Substitutions in a nanobody against a Rosistilla BON domain protein

The starting design is a 118-residue nanobody with this sequence: QVQLQESGGGLVQAGGSLRLSCAASGTTFIVLEMGWYRQAPGKEREFVATINIVGDTDYADSVKGRFTISRDNAKNTVYLQMNSLKPEDTAVYYCAVVVDLRPPEMYWGQGTQVTVSS

Its target is a BON domain protein from Rosistilla: MITETFATQIDNEPLQIRVDSVIRQHPHLRGMGIRPHAEGQNVVLSGTVRSYFIKQMAQEAVRSVPGADRVDNQIEVHW

Co-folded model of the target and the binder:
Amino acid sequence: MITETFATQIDNEPLQIRVDSVIRQHPHLRGMGIRPHAEGQNVVLSGTVRSYFIKQMAQEAVRSVPGADRVDNQIEVHW
Amino acid sequence: QVQLQESGGGLVQAGGSLRLSCAASGTTFIVLEMGWYRQAPGKEREFVATINIVGDTDYADSVKGRFTISRDNAKNTVYLQMNSLKPEDTAVYYCAVVVDLRPPEMYWGQGTQVTVSS
């Protein structure tokens, strides 16, 4: 590492990085193959999950991220 | 409009059992999935268990083997049998249902307090 401070720039962190982090760190979403894609203040969620409950949880987790004004939830549910 | 009626919460000693119920009523709709989330004070709401229209289930790791979800499709009612309860199971339990609208929509109950004392 070039610096001992965190590499994270919280106030200026791109939305893509923040939503990636939320999904990766979420105890019920990590490892599910959910892929967020940020464009401006919109986030598109894609991937395949086994439950509408997980699909909804992904949307809620991303909508809680500052700067994510709209979430287009394209996650597919395959039982 | 979907209306949810929850019941079965309360106070129970550690090691005890409770059974939660939630009935969905309303106009014509198909209920694709029913289940439970819970929220403890100061924590994010977390997934507990779900059951789909054909009876497939899924559980959070923290409750597997202790909780059992089931549904009665004729009554549009979901049940959560909670056994071997622990103090960390203390939370408000929210029933949720997913109805086959365009797009599918999730409806939430008012929540039922479950308190597990040691």
């Amino acid at each position: 590492m070039i610096t001992e401070t965190f590499a994270t720039q919280i106030d200026n962190e791109p939305l893509q990085i923040r939503v990636d982090s939320v999904i990766r760190q979420h105890p019920h979403l990590r490892g599910m193959g959910i892929r967020p894609h940020a464009e401006g203040q919109n986030v598109v969620l894609s991937g395949t999950v086994r439950s509408y409950f997980i699909k909804q949880m992904a949307q809620e987790a991303v909508r809680s991220v500052p700067g994510a004004d709209r979430v287009d939830n394209q996650i597919e549910v395959h039982w | 409009q979907v209306q949810l009626q929850e019941s079965g919460g309360g106070l129970v000693q550690a090691g005890g059992s409770l059974r939660l119920s939630c009935a969905a009523s309303g106009t014509t709709f198909i209920v694709l999935e029913m289940g439970w989330y819970r929220q403890a004070p100061g924590k994010e709401r977390e997934f507990v268990a779900t059951i789909n229209i054909v009876g497939d289930t899924d559980y959070a790791d923290s409750v597997k083997g202790r909780f059992t979800i089931s549904r009665d499709n004729a009554k549009n009612t979901v049940y959560l049998q909670m056994n071997s309860l622990k103090p960390e199971d203390t939370a408000v339990y929210y029933c949720a249902v997913v109805v086959d609208l365009r797009p599918p929509e999730m409806y939430w109950g008012q929540g039922t307090q479950v308190t597990v004392s040691s």

Residues are numbered sequentially along each chain, without an antibody numbering scheme. All structures and effects on binding are computed, not measured.

The binder begins seated on target Y52 and F53. From CDR1, L32 touches target Y52, while E33 lies against both residues and hydrogen-bonds to target S51 and the Y52 backbone. Binder T50, A96, V98 and M106 surround target F53, and binder V98 and P104 meet target Y52. From the framework, Y37 and F47 touch target F53 and M57, and R45 forms a salt bridge with target E60. Each round alters the best design so far, called the parent sequence.

Round 1 makes N52S in CDR2, where the asparagine has no lasting contact with the target. Where does the variant stand relative to the parent sequence? Its predicted binding is about level. The serine touches target W79, but the pose shifts and binder R45 loses its salt bridge to target E60. These changes may offset each other, and N52 stays.

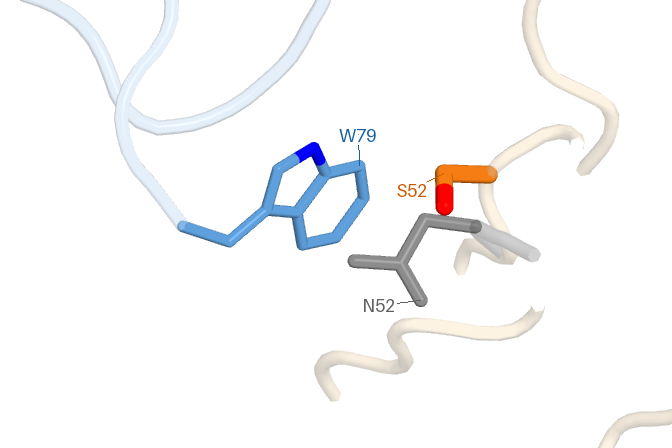
N52S beside target W79, with the old side chain gray, the new one orange and the target blue. Each close-up shows one of several predicted models, with close polar atoms joined by dashes; a bond that most other predictions lack is treated as absent in the text.

Round 2 makes G35D in CDR1, at a glycine that only grazes target F53. Does this weaken or strengthen the association? It is predicted to weaken it greatly, and is dropped. No reliable pose emerges, so the cause is uncertain, but a charged side chain may fit poorly so near the aromatic ring.

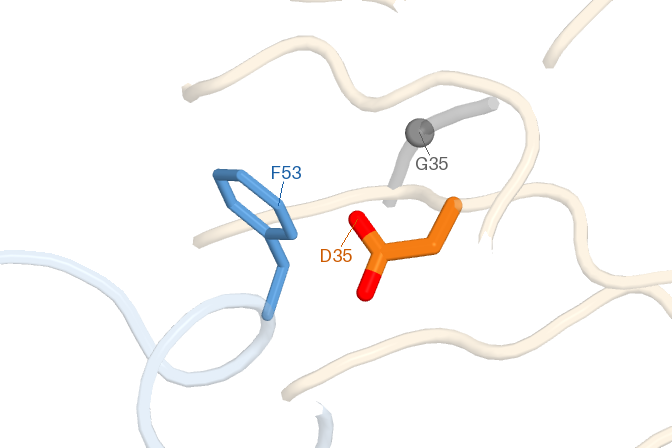
G35D with target F53.

Round 3 makes V99I in CDR3, at a valine with no regular partner on the target. Does V99I weaken the interaction? No, the modelled interaction is essentially unaffected. Isoleucine finds no partner either, which probably explains why its extra carbon matters little. The parent sequence stands.

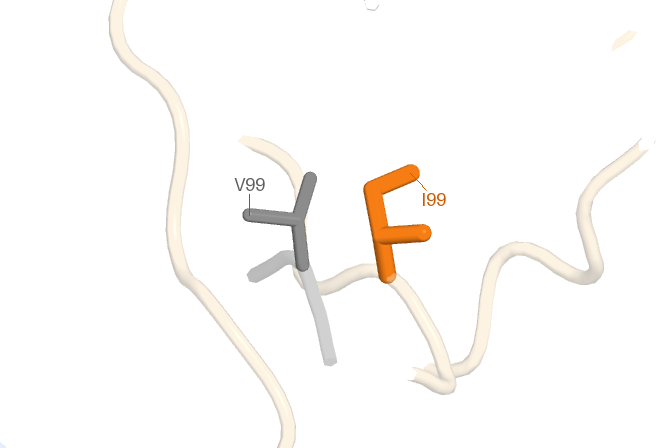
V99I, with no target residue close enough to draw.

Round 4 makes G35R, returning to the binder glycine that skims target F53. Does the binder become less sticky toward the target? Yes, it is predicted to be far less sticky, and no dependable pose is found. Since both charges fare badly here, the likely problem is a lack of room or the cost of burying any charge. G35 stays.

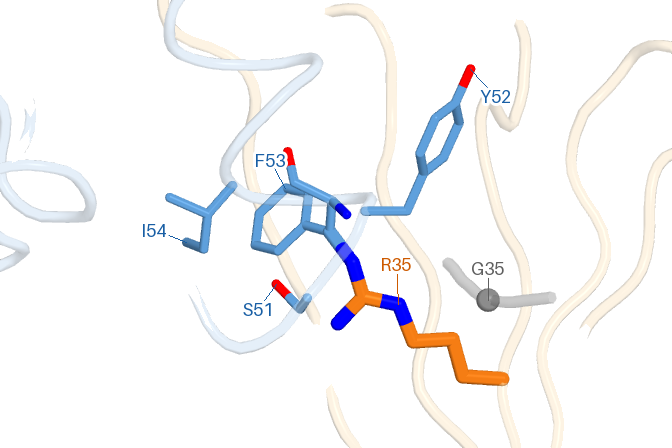
G35R with target S51, Y52, F53 and I54.

Round 5 makes V98I in CDR3, where valine rests against target Y52 and F53. How does the variant compare with the parent sequence? It comes out ahead in predicted binding and becomes the new parent sequence. Isoleucine keeps both contacts and reaches target Q56. The pose also shifts: binder Y37 meets target H28, and binder E44 touches target P27 and forms a salt bridge with target R30. Meanwhile binder Y37, R45 and F47 lose contacts with target F53, E60 and M57, respectively. The gain may come from reaching Q56, from the new seating, or from both.

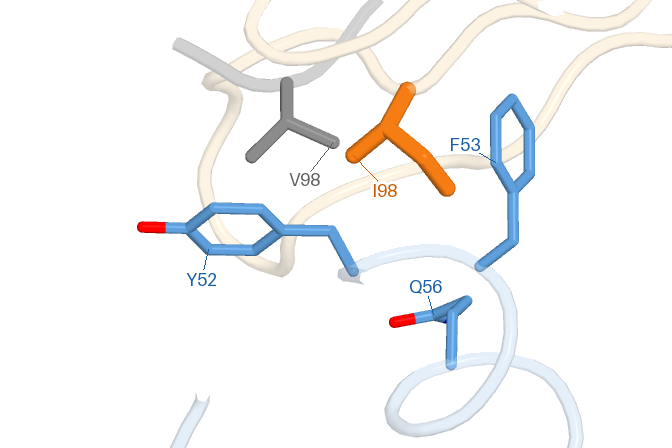
V98I with target Y52, F53 and Q56.

Round 6 makes L32F in CDR1, where leucine leans on target Y52. Is the association weakened or strengthened? The computed association is much weaker, so L32 stays. The variant cannot be placed on the target with confidence. A rigid ring may be unable to fit where the smaller leucine does.

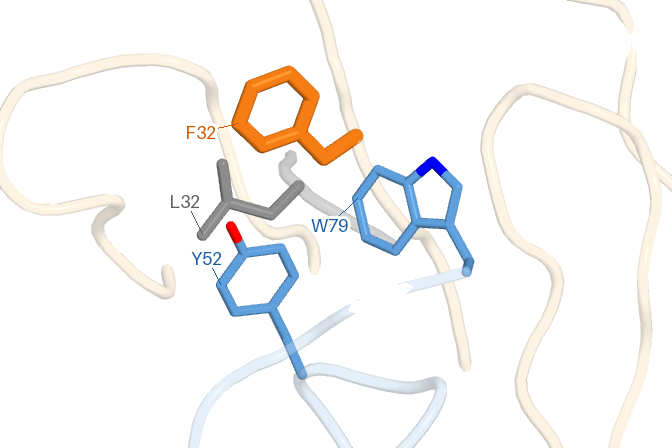
L32F with target Y52 and W79.

Round 7 makes D56N in CDR2, where aspartate lies against target W79. Does D56N weaken the interaction? No, predicted binding is about the same. Asparagine makes no persistent target contact, suggesting that neither the charge nor this touch on W79 contributes much. The substitution is not carried forward.

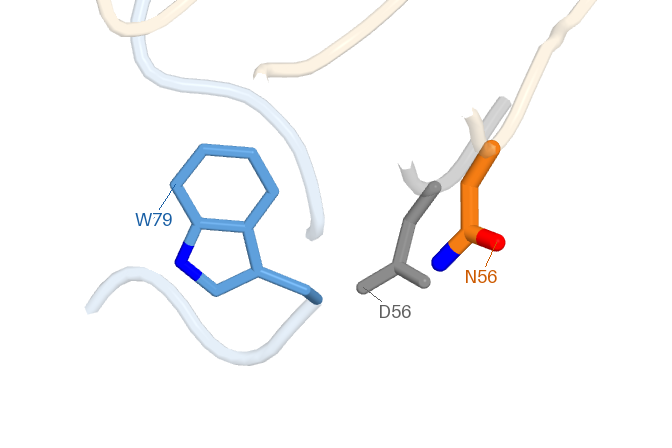
D56N with target W79.

Round 8 makes P104L in CDR3, where the proline backbone now hydrogen-bonds to target Q56. Does the binder become less sticky? No, it is predicted to become stickier, and L104 joins the parent sequence. Leucine preserves the hydrogen bond and also nestles against target Y52 and Q56. Its longer nonpolar side chain probably covers surface that proline misses in this pose.

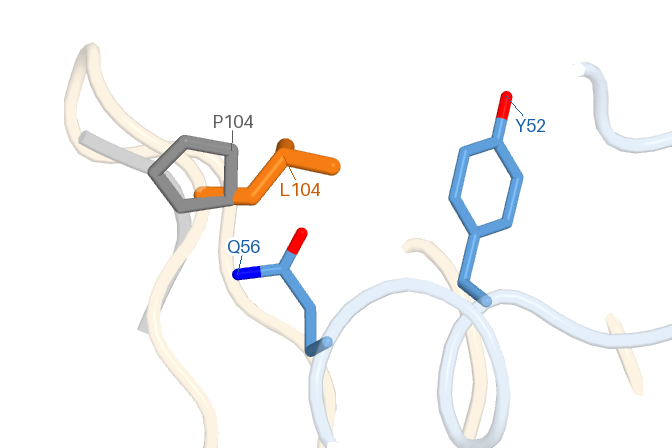
P104L with target Y52 and Q56.

Round 9 makes D100K in CDR3, reversing the charge of a residue with no consistent target contact. Where does this variant stand against the parent sequence? It falls behind in predicted binding and is dropped. Lysine makes no consistent contact either, so the contacts do not explain the loss.

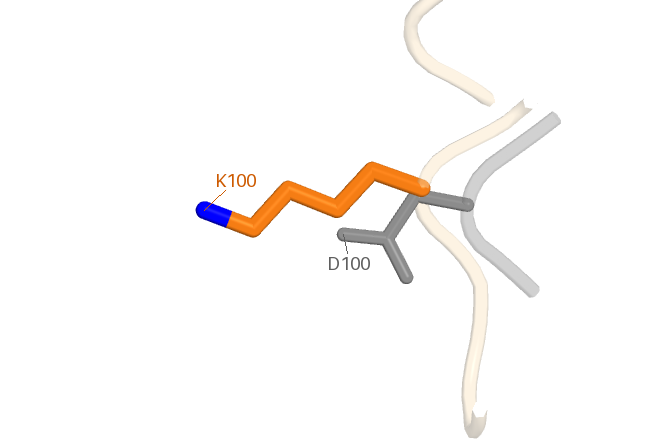
D100K, with no target residue near enough to show.

Round 10 makes I98K, at the binder isoleucine that touches target Y52, F53 and Q56. Does this weaken or strengthen the association? It sharply weakens the modelled association, and I98 stays. No trustworthy pose results. A plausible reason is that lysine brings a charge into a largely nonpolar site suited to valine or isoleucine.

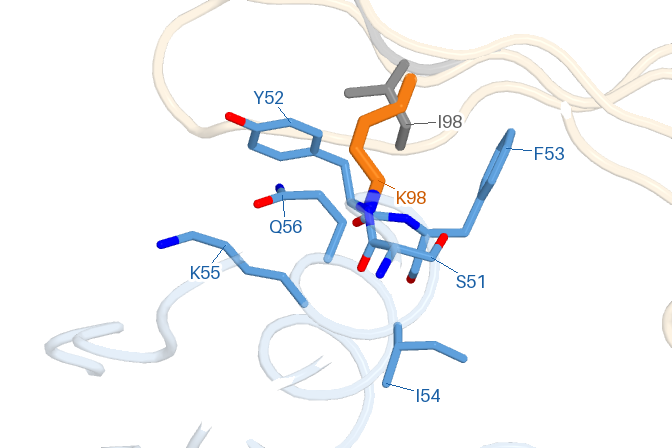
I98K laid onto the earlier design's pose, with target S51, Y52, F53, I54, K55 and Q56.

Round 11 makes T50Y in CDR2, where threonine now sits against target W79. Does T50Y weaken the interaction? Yes, the predicted loss is large, and T50 stays. Tyrosine meets target S51 and F53 instead, and binder E33 gains a hydrogen bond to the F53 backbone. However, binder E44 and M106 part from target P27 and M57, respectively, and the backbone of binder R45 loses its hydrogen bond to target H28. The bulky ring may make its own contacts at the expense of the wider fit.

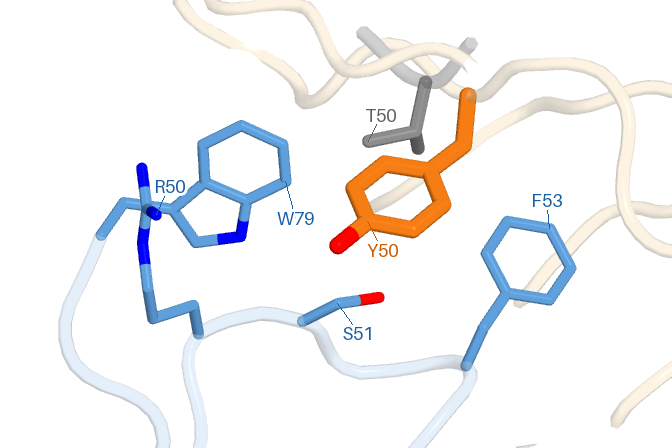
T50Y with target R50, S51, F53 and W79.

Round 12 makes D58K in CDR2, where aspartate only brushes target R50 and W79. Is the binder less sticky as a result? No, it is computed to be stickier, and K58 enters the parent sequence. Lysine lies along both residues and hydrogen-bonds to the W79 backbone, while binder L104 gains contact with target K55. The long side chain's contacts apparently outweigh the cost of placing a positive charge near target R50.

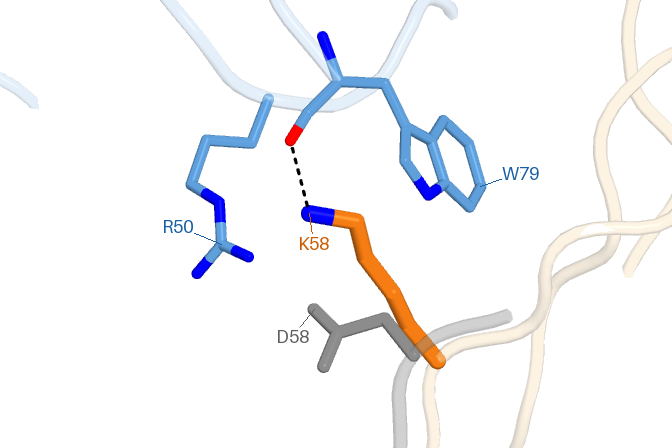
D58K with target R50 and W79.

Round 13 makes D56G, removing a binder side chain that rests on target W79. How does the variant stand relative to the parent sequence? The two are roughly level in predicted binding, and D56 stays. Glycine hardly reaches W79, which suggests, as asparagine does, that this contact is dispensable.

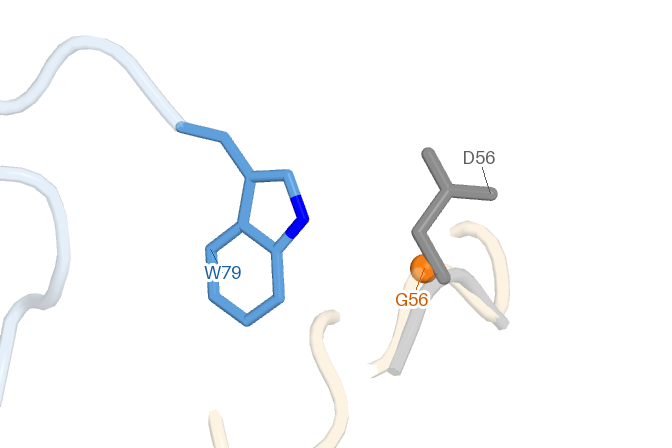
D56G with target W79.

Round 14 makes I98V, restoring the binder's original valine where isoleucine meets target Y52, F53 and Q56. Does this weaken or strengthen the association? It does neither to any clear degree in the prediction, so I98 is retained. Valine now reaches the same residues, including Q56. With binder L104 and K58 present, the extra carbon seems no longer to be needed, a sign that a substitution's value can depend on the rest of the sequence.

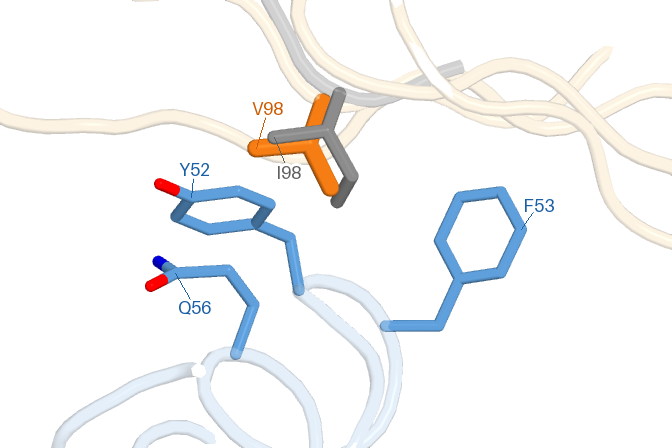
I98V with target Y52, F53 and Q56.

Round 15 makes L104P, where the binder's leucine touches target Y52, K55 and Q56 and hydrogen-bonds to Q56 through its own backbone. Does restoring proline weaken the interaction? Yes, it greatly weakens the modelled interaction, and L104 stays. Proline keeps only the hydrogen bond, and binder K58 no longer lies against target R50. Together with round 8, this suggests that the benefit comes from the leucine side chain.

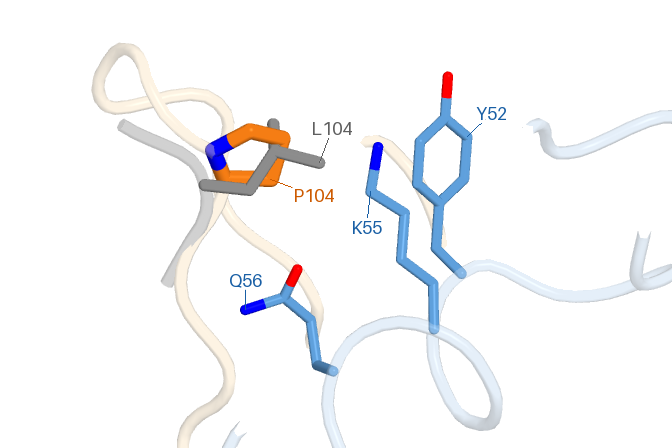
L104P with target Y52, K55 and Q56.

Round 16 makes N52W in CDR2, where asparagine now touches target W79. Does the binder become less sticky toward the target? Yes, it is expected to be much less sticky, so N52 stays. Tryptophan contacts target Y52 and W79, but binder K58 loses its hydrogen bond to the W79 backbone. Since the small serine is tolerated in round 1, the large ring may be crowding its neighbors.

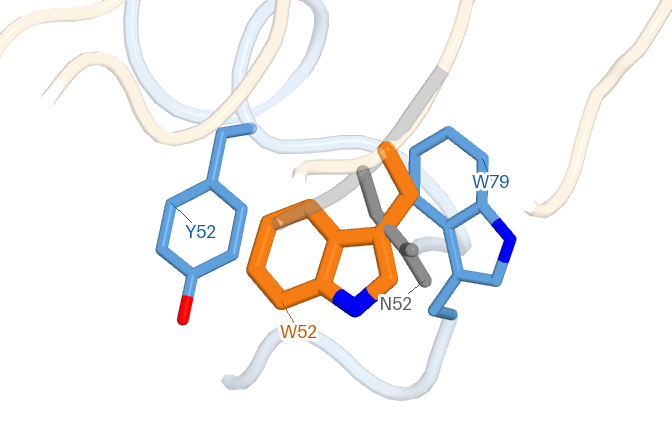
N52W with target Y52 and W79.

The best design carries D58K, V98I and P104L. It has a confidently modelled interface and is predicted to bind far better than the starting design. Its sequence is: QVQLQESGGGLVQAGGSLRLSCAASGTTFIVLEMGWYRQAPGKEREFVATINIVGDTKYADSVKGRFTISRDNAKNTVYLQMNSLKPEDTAVYYCAVIVDLRPLEMYWGQGTQVTVSS

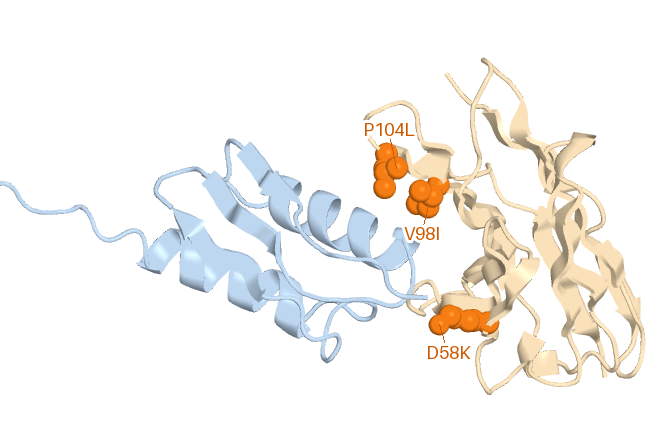
The whole final complex, with the target pale blue, the binder pale orange and the side chains that differ from the start as orange spheres.

The predictions favor a binder that covers the target's helical Y52, F53, K55, Q56 and M57 with mostly nonpolar side chains. On the binder, that means leucine at 104, isoleucine at 98 (or valine, once L104 and K58 are present) and leucine at 32. Binder A96, M106 and W108 extend this patch, E33 hydrogen-bonds to target S51 and the Y52 backbone, and Y37, E44 and R45 meet the target loop at P27 and H28, though none of these is tested by substitution. Near target R50 and W79, the predictions favor lysine at binder position 58 and compact residues at 50 and 52, while binder position 56 tolerates asparagine or glycine.

They disfavor a charged residue in place of binder G35, lysine at 98 or 100, and proline at 104. They also go against the aromatic rings tried at binder positions 32, 50 and 52, even though the target surface facing them is itself rich in aromatics.